Substitutions in a minibinder against a Nannocystis protein

The starting design is a three-helix minibinder of 74 residues, modelled against a Myxococcales-restricted protein of the TIGR02265 family from Nannocystis, or possibly one domain of it.

Target: MWRRDRRSGLDRRPAHGYVPRALRPLLDSEPAFKANVLKMMLEHVDELPEADAVRGRLGPQVQREIAEASRTQWLPGAWGPAIYEAVAAILGEAGVYEVAAEMVTAAPAMPMFQPLLRGVIHIFGREPVELLRAYPHAQKFIARNCGTCEVLFAGPTTVRFRRVPEPLRRRVWQVGQLAVIEAMLTLAGGGGKVELEASTFAATGTIDFLVHT

Starting binder: MSEEEEELEEFFNKLFIVLFILSAASAGNPEARRKVEKLWDEFEDVMDNGNPHRDLKKIKKKAKEVLRILLKSR

The binder's first helix lays Phe16, Ile17, Phe20 and Ile21 along a largely hydrophobic, helical target surface. Its second helix sets Trp40 against target Phe141 and pairs Glu44 with target Lys34, while its third reaches target Met112, Leu116 and Ile123. Every structure and effect described here is computed rather than measured. Each candidate is built from and compared with the baseline, the best design so far, and substituted positions always belong to the binder.

1. Problem: Do arginine in place of Glu9 and methionine in place of Arg74 make the binder bind better? Solution: No, predicted binding stays about the same. Position 9 trades a salt bridge with target Arg71 for one with target Glu43, but now sits near Arg71's like charge, so the changes may cancel. Met74 keeps the contact with target His122 and adds Ile123. The baseline stands.

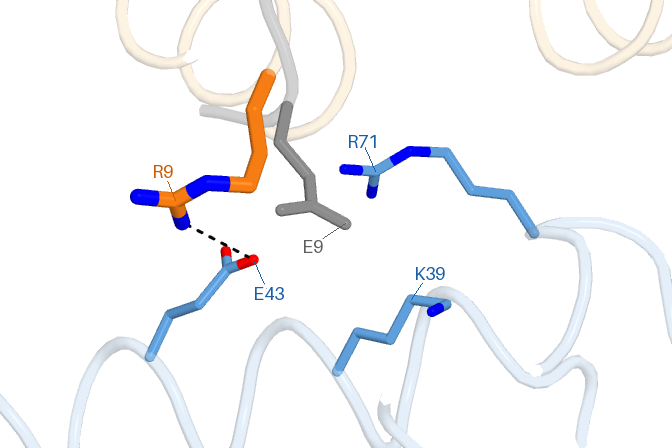
Arginine in place of Glu9 near target Lys39, Glu43 and Arg71, with the old side chain gray, the new one orange and target residues blue. In every panel, a dashed line is a polar contact in that particular model; the text follows the consensus of the predictions, so the two can differ.

2. Problem: Do histidine in place of Phe20 and asparagine in place of Glu44 sacrifice binding strength? Solution: Yes, predicted strength falls, and both are dropped. Phe20 lies against target Tyr135, Ala138 and Met184, and Glu44 pairs with target Lys34. Asparagine cannot form that salt bridge, but the candidate has no reliable modelled position, so the cause is uncertain.

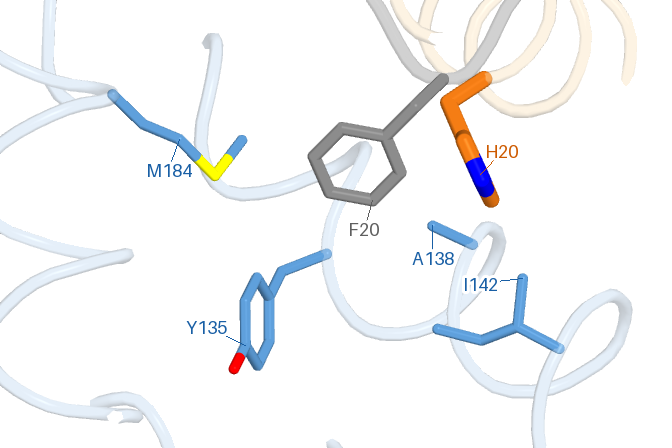
Histidine in place of Phe20, with target Tyr135, Ala138, Ile142 and Met184.

3. Problem: Do proline in place of Ala25, methionine in place of Trp40 and valine in place of Leu67 strengthen the binder's hold? Solution: No, computed binding stays roughly where it was. Pro25 loses target Phe124, Met40 still meets target Phe141, and position 67 shifts from target Leu116 to Gly119. The changes seem tolerated together, but none is kept.

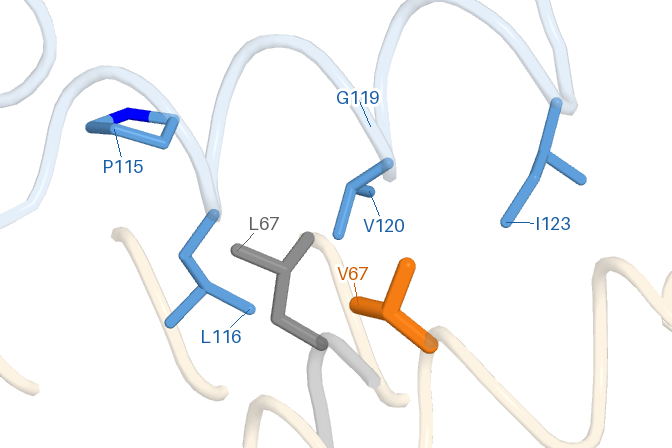
Valine in place of Leu67, with target Leu116, Gly119 and Val120.

4. Problem: Is the binder improved by lysine in place of Glu10 and alanine in place of Lys14? Solution: It appears so, with a large predicted gain. Glu10 only grazes target Glu43, whereas Lys10 rests on target Met110. Position 14 moves from target Ala106 and Met110 to Ala107 and Phe113. A small, uncharged side chain may fit that nonpolar patch better, and losing Glu10 may ease repulsion, though neither effect is isolated. This becomes the baseline.

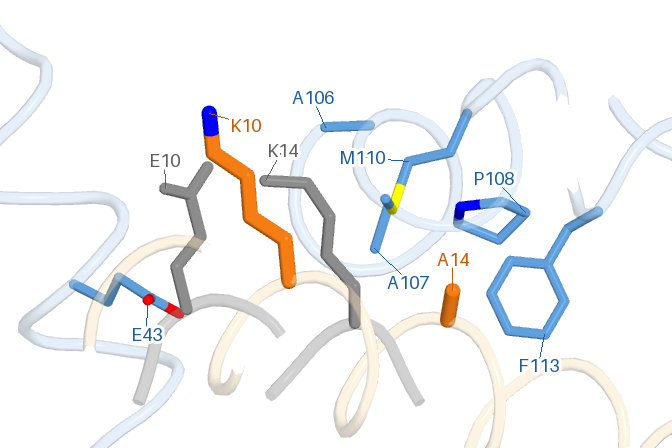
Alanine in place of Lys14 and lysine in place of Glu10, with target Glu43, Ala107, Met110 and Phe113.

5. Problem: Do phenylalanine in place of Lys10, glutamine in place of Asn13 and leucine in place of Arg74 give better binding? Solution: No, predicted binding is far worse, and all are discarded. In the baseline, Lys10 touches target Met110, while Asn13 hydrogen-bonds to target Glu43 and Arg74 to the backbone of target His122. Disturbing those bonds could matter, but no dependable complex emerges to show it.

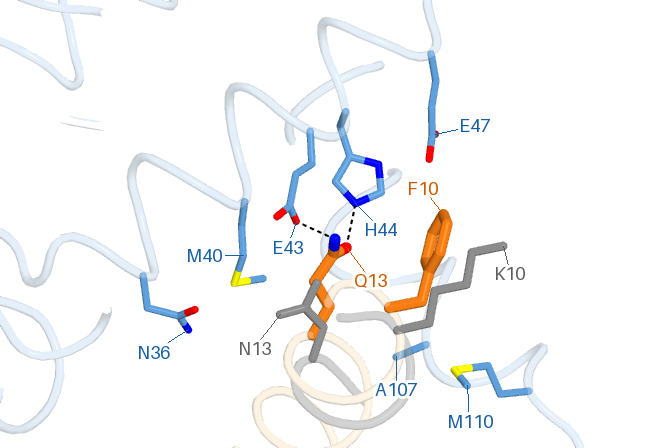
Glutamine in place of Asn13 and phenylalanine in place of Lys10, with target Met40, Glu43 and Met110.

6. Problem: Do tryptophan in place of Glu9, phenylalanine in place of Ala25 and lysine in place of Met47 cost binding strength? Solution: Yes, modelled strength drops, so the baseline stays. Trp9 touches target Arg71 without the salt bridge, and Phe25 exchanges target Ile123 for Leu131. Lys47 gives up methionine's packing on target Arg71, Thr72 and Phe141, and binder Asp48 loses its hydrogen bonds to Arg71 and Thr72. A looser grip on that target loop may be responsible.

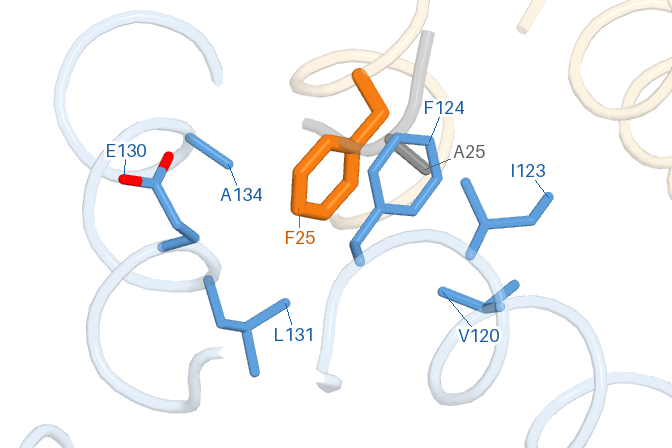
Phenylalanine in place of Ala25, with target Ile123, Phe124 and Leu131.

7. Problem: Do isoleucine in place of Phe11 and phenylalanine in place of Leu70 strengthen the hold on the target? Solution: No, predicted binding gets weaker, and neither is retained. Ile11 only brushes target Met112 and Phe113, which the aromatic ring packs against. Phe70 meets target Ile123 just as leucine does. Thinner packing may contribute, as may binder Asp48 losing its bonds to the target backbone.

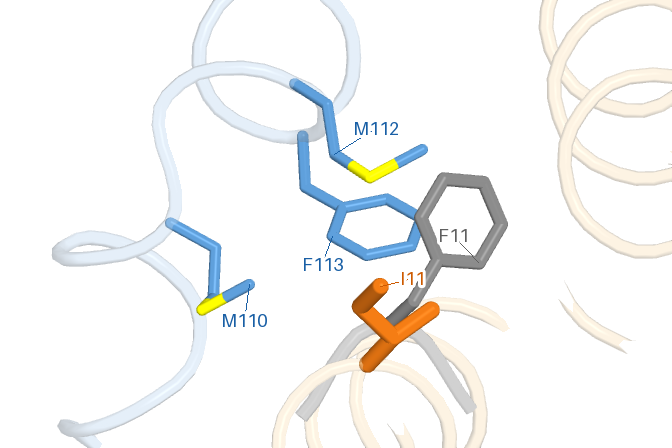
Isoleucine in place of Phe11, with target Met110, Met112 and Phe113.

8. Problem: Is the binder improved by tyrosine in place of Glu9, valine in place of Phe11 and isoleucine in place of Leu22? Solution: It appears not; predicted binding hardly changes. Tyr9 replaces the salt bridge to target Arg71 with hydrogen bonds to target His44 and Glu47, perhaps an even trade. Val11 keeps target Phe113, suggesting a ring is not essential there, and Ile22 keeps target Val120. The baseline is unchanged.

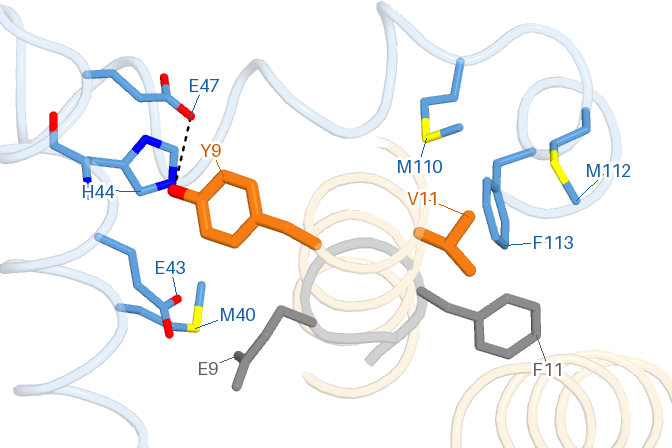
Tyrosine in place of Glu9 and valine in place of Phe11, with target His44, Glu47, Met110 and Phe113.

9. Problem: Do phenylalanine in place of Leu22, tryptophan in place of Ala24 and methionine in place of Phe43 make the binder bind better? Solution: No, it is predicted to bind worse, and all are dropped. Phe22 adds target Leu116, and Trp24 leaves target Phe124 to spread across Leu131, Tyr135, Met184 and their neighbours. Met43 loses a faint touch on target Phe141. The added bulk may displace the binder, whose second helix sheds contacts with target Thr72 and Phe141.

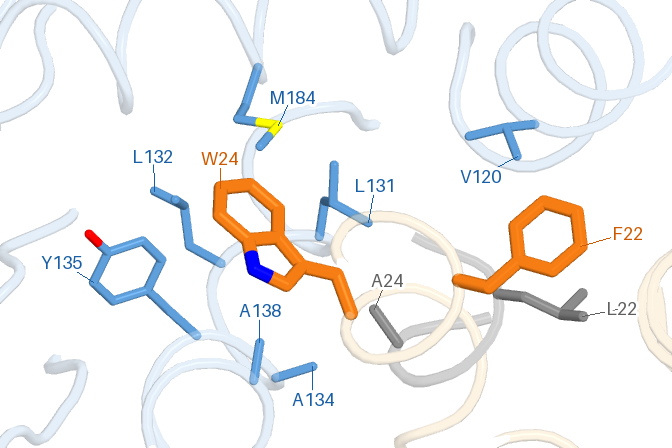
Tryptophan in place of Ala24 and phenylalanine in place of Leu22, with target Val120, Leu131, Tyr135 and Met184.

10. Problem: Do asparagine in place of Ala25 and phenylalanine in place of Glu44 sacrifice strength? Solution: Yes, computed binding weakens, so the baseline holds. Asn25 adds a hydrogen bond to the backbone of target Val120. Phe44 lies against target Lys34 but cannot pair with its charge, and binder Glu9 loses its bridge to target Arg71. The new bond may not repay the lost charge pairing.

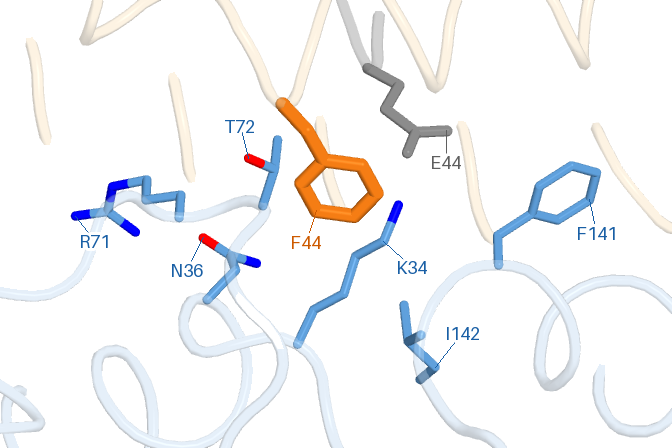
Phenylalanine in place of Glu44, with target Lys34, Asn36, Thr72 and Phe141.

11. Problem: Do glutamine in place of Phe20, alanine in place of Ser23 and glutamine in place of Gly50 strengthen the binder's hold? Solution: Yes, predicted binding is far stronger, making this the baseline. Position 20 keeps target Ala138 and exchanges Ala134 and Met184 for Ile142. Ala23 packs against target Phe141, where serine merely skims His137. Position 50 makes no lasting contact either way. A slimmer residue at 20 and a nonpolar one at 23 may seat the helix better, as binder Asn13 gains a hydrogen bond to target Asn36, but individual credit is unknown.

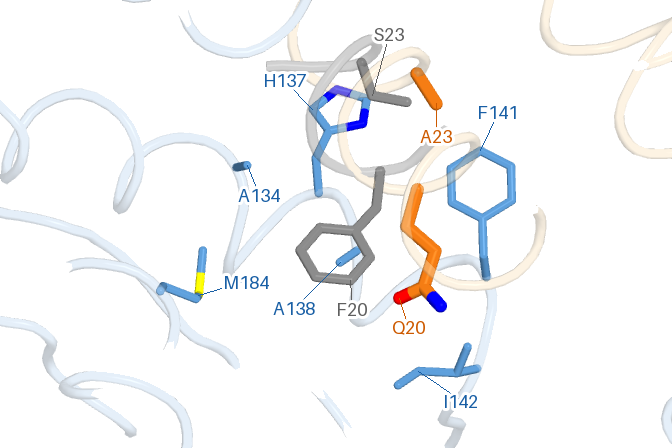
Glutamine in place of Phe20 and alanine in place of Ser23, with target Ala138, Phe141, Ile142 and Met184.

12. Problem: Is the binder improved by methionine in place of Phe16, leucine in place of Ile17 and asparagine in place of Glu44? Solution: It appears not; predicted binding worsens, and none is kept. Phe16 nestles among target Asn36, Val37, Met40 and Ile142, whereas Met16 scarcely reaches Asn36 and Met40. Leu17 leaves target Pro108 for glancing contacts, and Asn44 loses the bridge to target Lys34. Any of these losses could contribute.

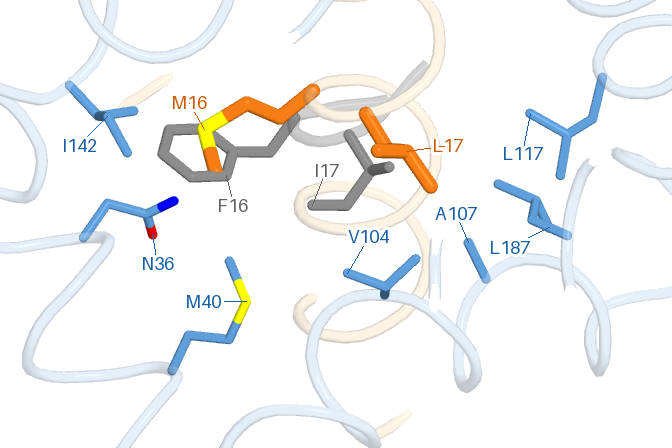
Methionine in place of Phe16 and leucine in place of Ile17, with target Asn36, Met40, Ala107 and Ile142.

13. Problem: Do histidine in place of Asn51 and valine in place of Arg74 give better binding? Solution: No, modelled binding is worse, and the baseline remains. His51 gains only a light touch on target Arg71. Val74, short and nonpolar, loses the hydrogen bond to target His122, and binder Asn13 loses its bond to target Asn36. These losses may outweigh new bonds from binder Asp48.

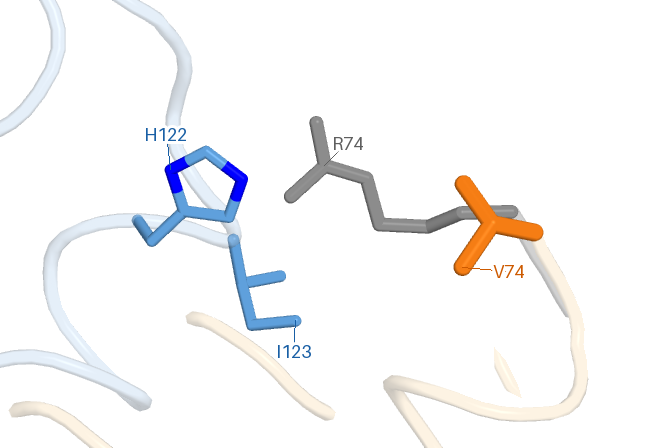
Valine in place of Arg74, with target His122 and Ile123.

14. Problem: Do lysine in place of Ala24 and tryptophan in place of Leu70 cost binding strength? Solution: Yes, the predicted loss is large, and both are discarded. Ala24 fits among target Phe124, Ala134 and His137, and Leu70 rests on target Ile123. Crowding or a buried charge is plausible, but the candidate's placement is too uncertain to tell.

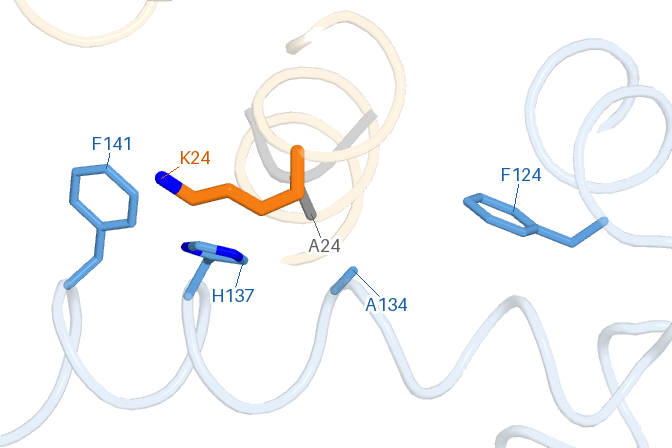
Lysine in place of Ala24, with target Phe124, Ala134 and His137.

15. Problem: Do methionine in place of Phe11, glutamine in place of Ala27 and valine in place of Arg74 strengthen the hold? Solution: No, expected binding gets weaker, so the baseline stays. Met11 preserves packing on target Met112 and Phe113, and Gln27 makes firmer contact with target His137. Val74 again forfeits the bond to target His122, while binder Glu9 and Asn13 lose their links to target Arg71 and Asn36. Those polar losses may explain the decline.

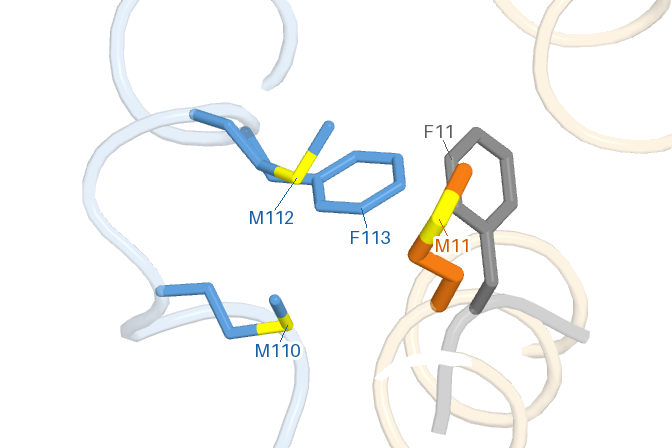
Methionine in place of Phe11, with target Met110, Met112 and Phe113.

16. Problem: Is the binder improved by methionine in place of Trp40 and glutamate in place of Lys64? Solution: It appears not; predicted binding worsens, and neither is retained. Met40 still meets target Phe141, and Glu64 lies more firmly than lysine against hydrophobic target Leu116. Binder Phe12, Asn13 and Phe16 all lose target Asn36. Since Met40 is tolerated in candidate 3, Glu64 may be involved, but the baselines differ and the contacts do not settle it.

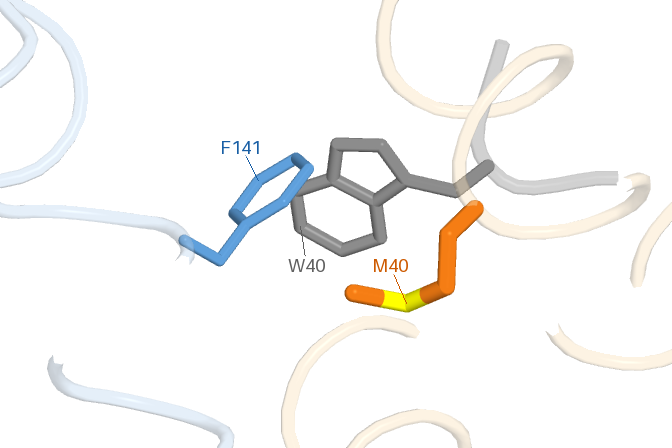
Methionine in place of Trp40, with target Phe141.

The best design is candidate 11, predicted to bind far better than the start. It carries Lys10, Ala14, Gln20, Ala23 and Gln50.

Final binder: MSEEEEELEKFFNALFIVLQILAAASAGNPEARRKVEKLWDEFEDVMDNQNPHRDLKKIKKKAKEVLRILLKSR

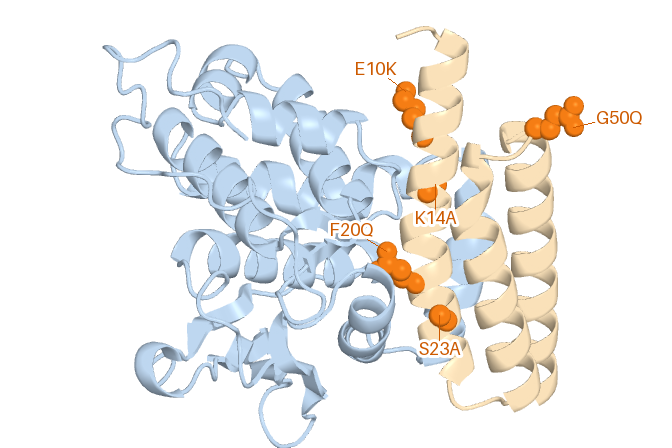
The final complex, with the target pale blue, the binder pale orange and side chains that differ from the start as orange spheres.

The predictions favor a first helix that mixes large hydrophobic residues with small ones, though every substitution is judged in combination. Binder Phe16 sits against target Val37, Met40 and Ile142, and Ile21 against target Val120 and Phe124. Alanine suits binder positions 14, 23 and 24, facing target Phe113, Phe141 and Phe124 respectively, while glutamine serves at 20. The other helices contribute Trp40 against target Phe141, and Leu67 and Leu70 against target Ile123.

Around this core, the predictions favor polar links from binder Asn13 to target Asn36 and Glu43, from binder Glu44 to target Lys34, and from binder Arg74 to target His122. Position 9 seems more forgiving. They argue against tryptophan or lysine at 24, aromatic rings at 70, valine or leucine at 74, and removing the negative charge at 44.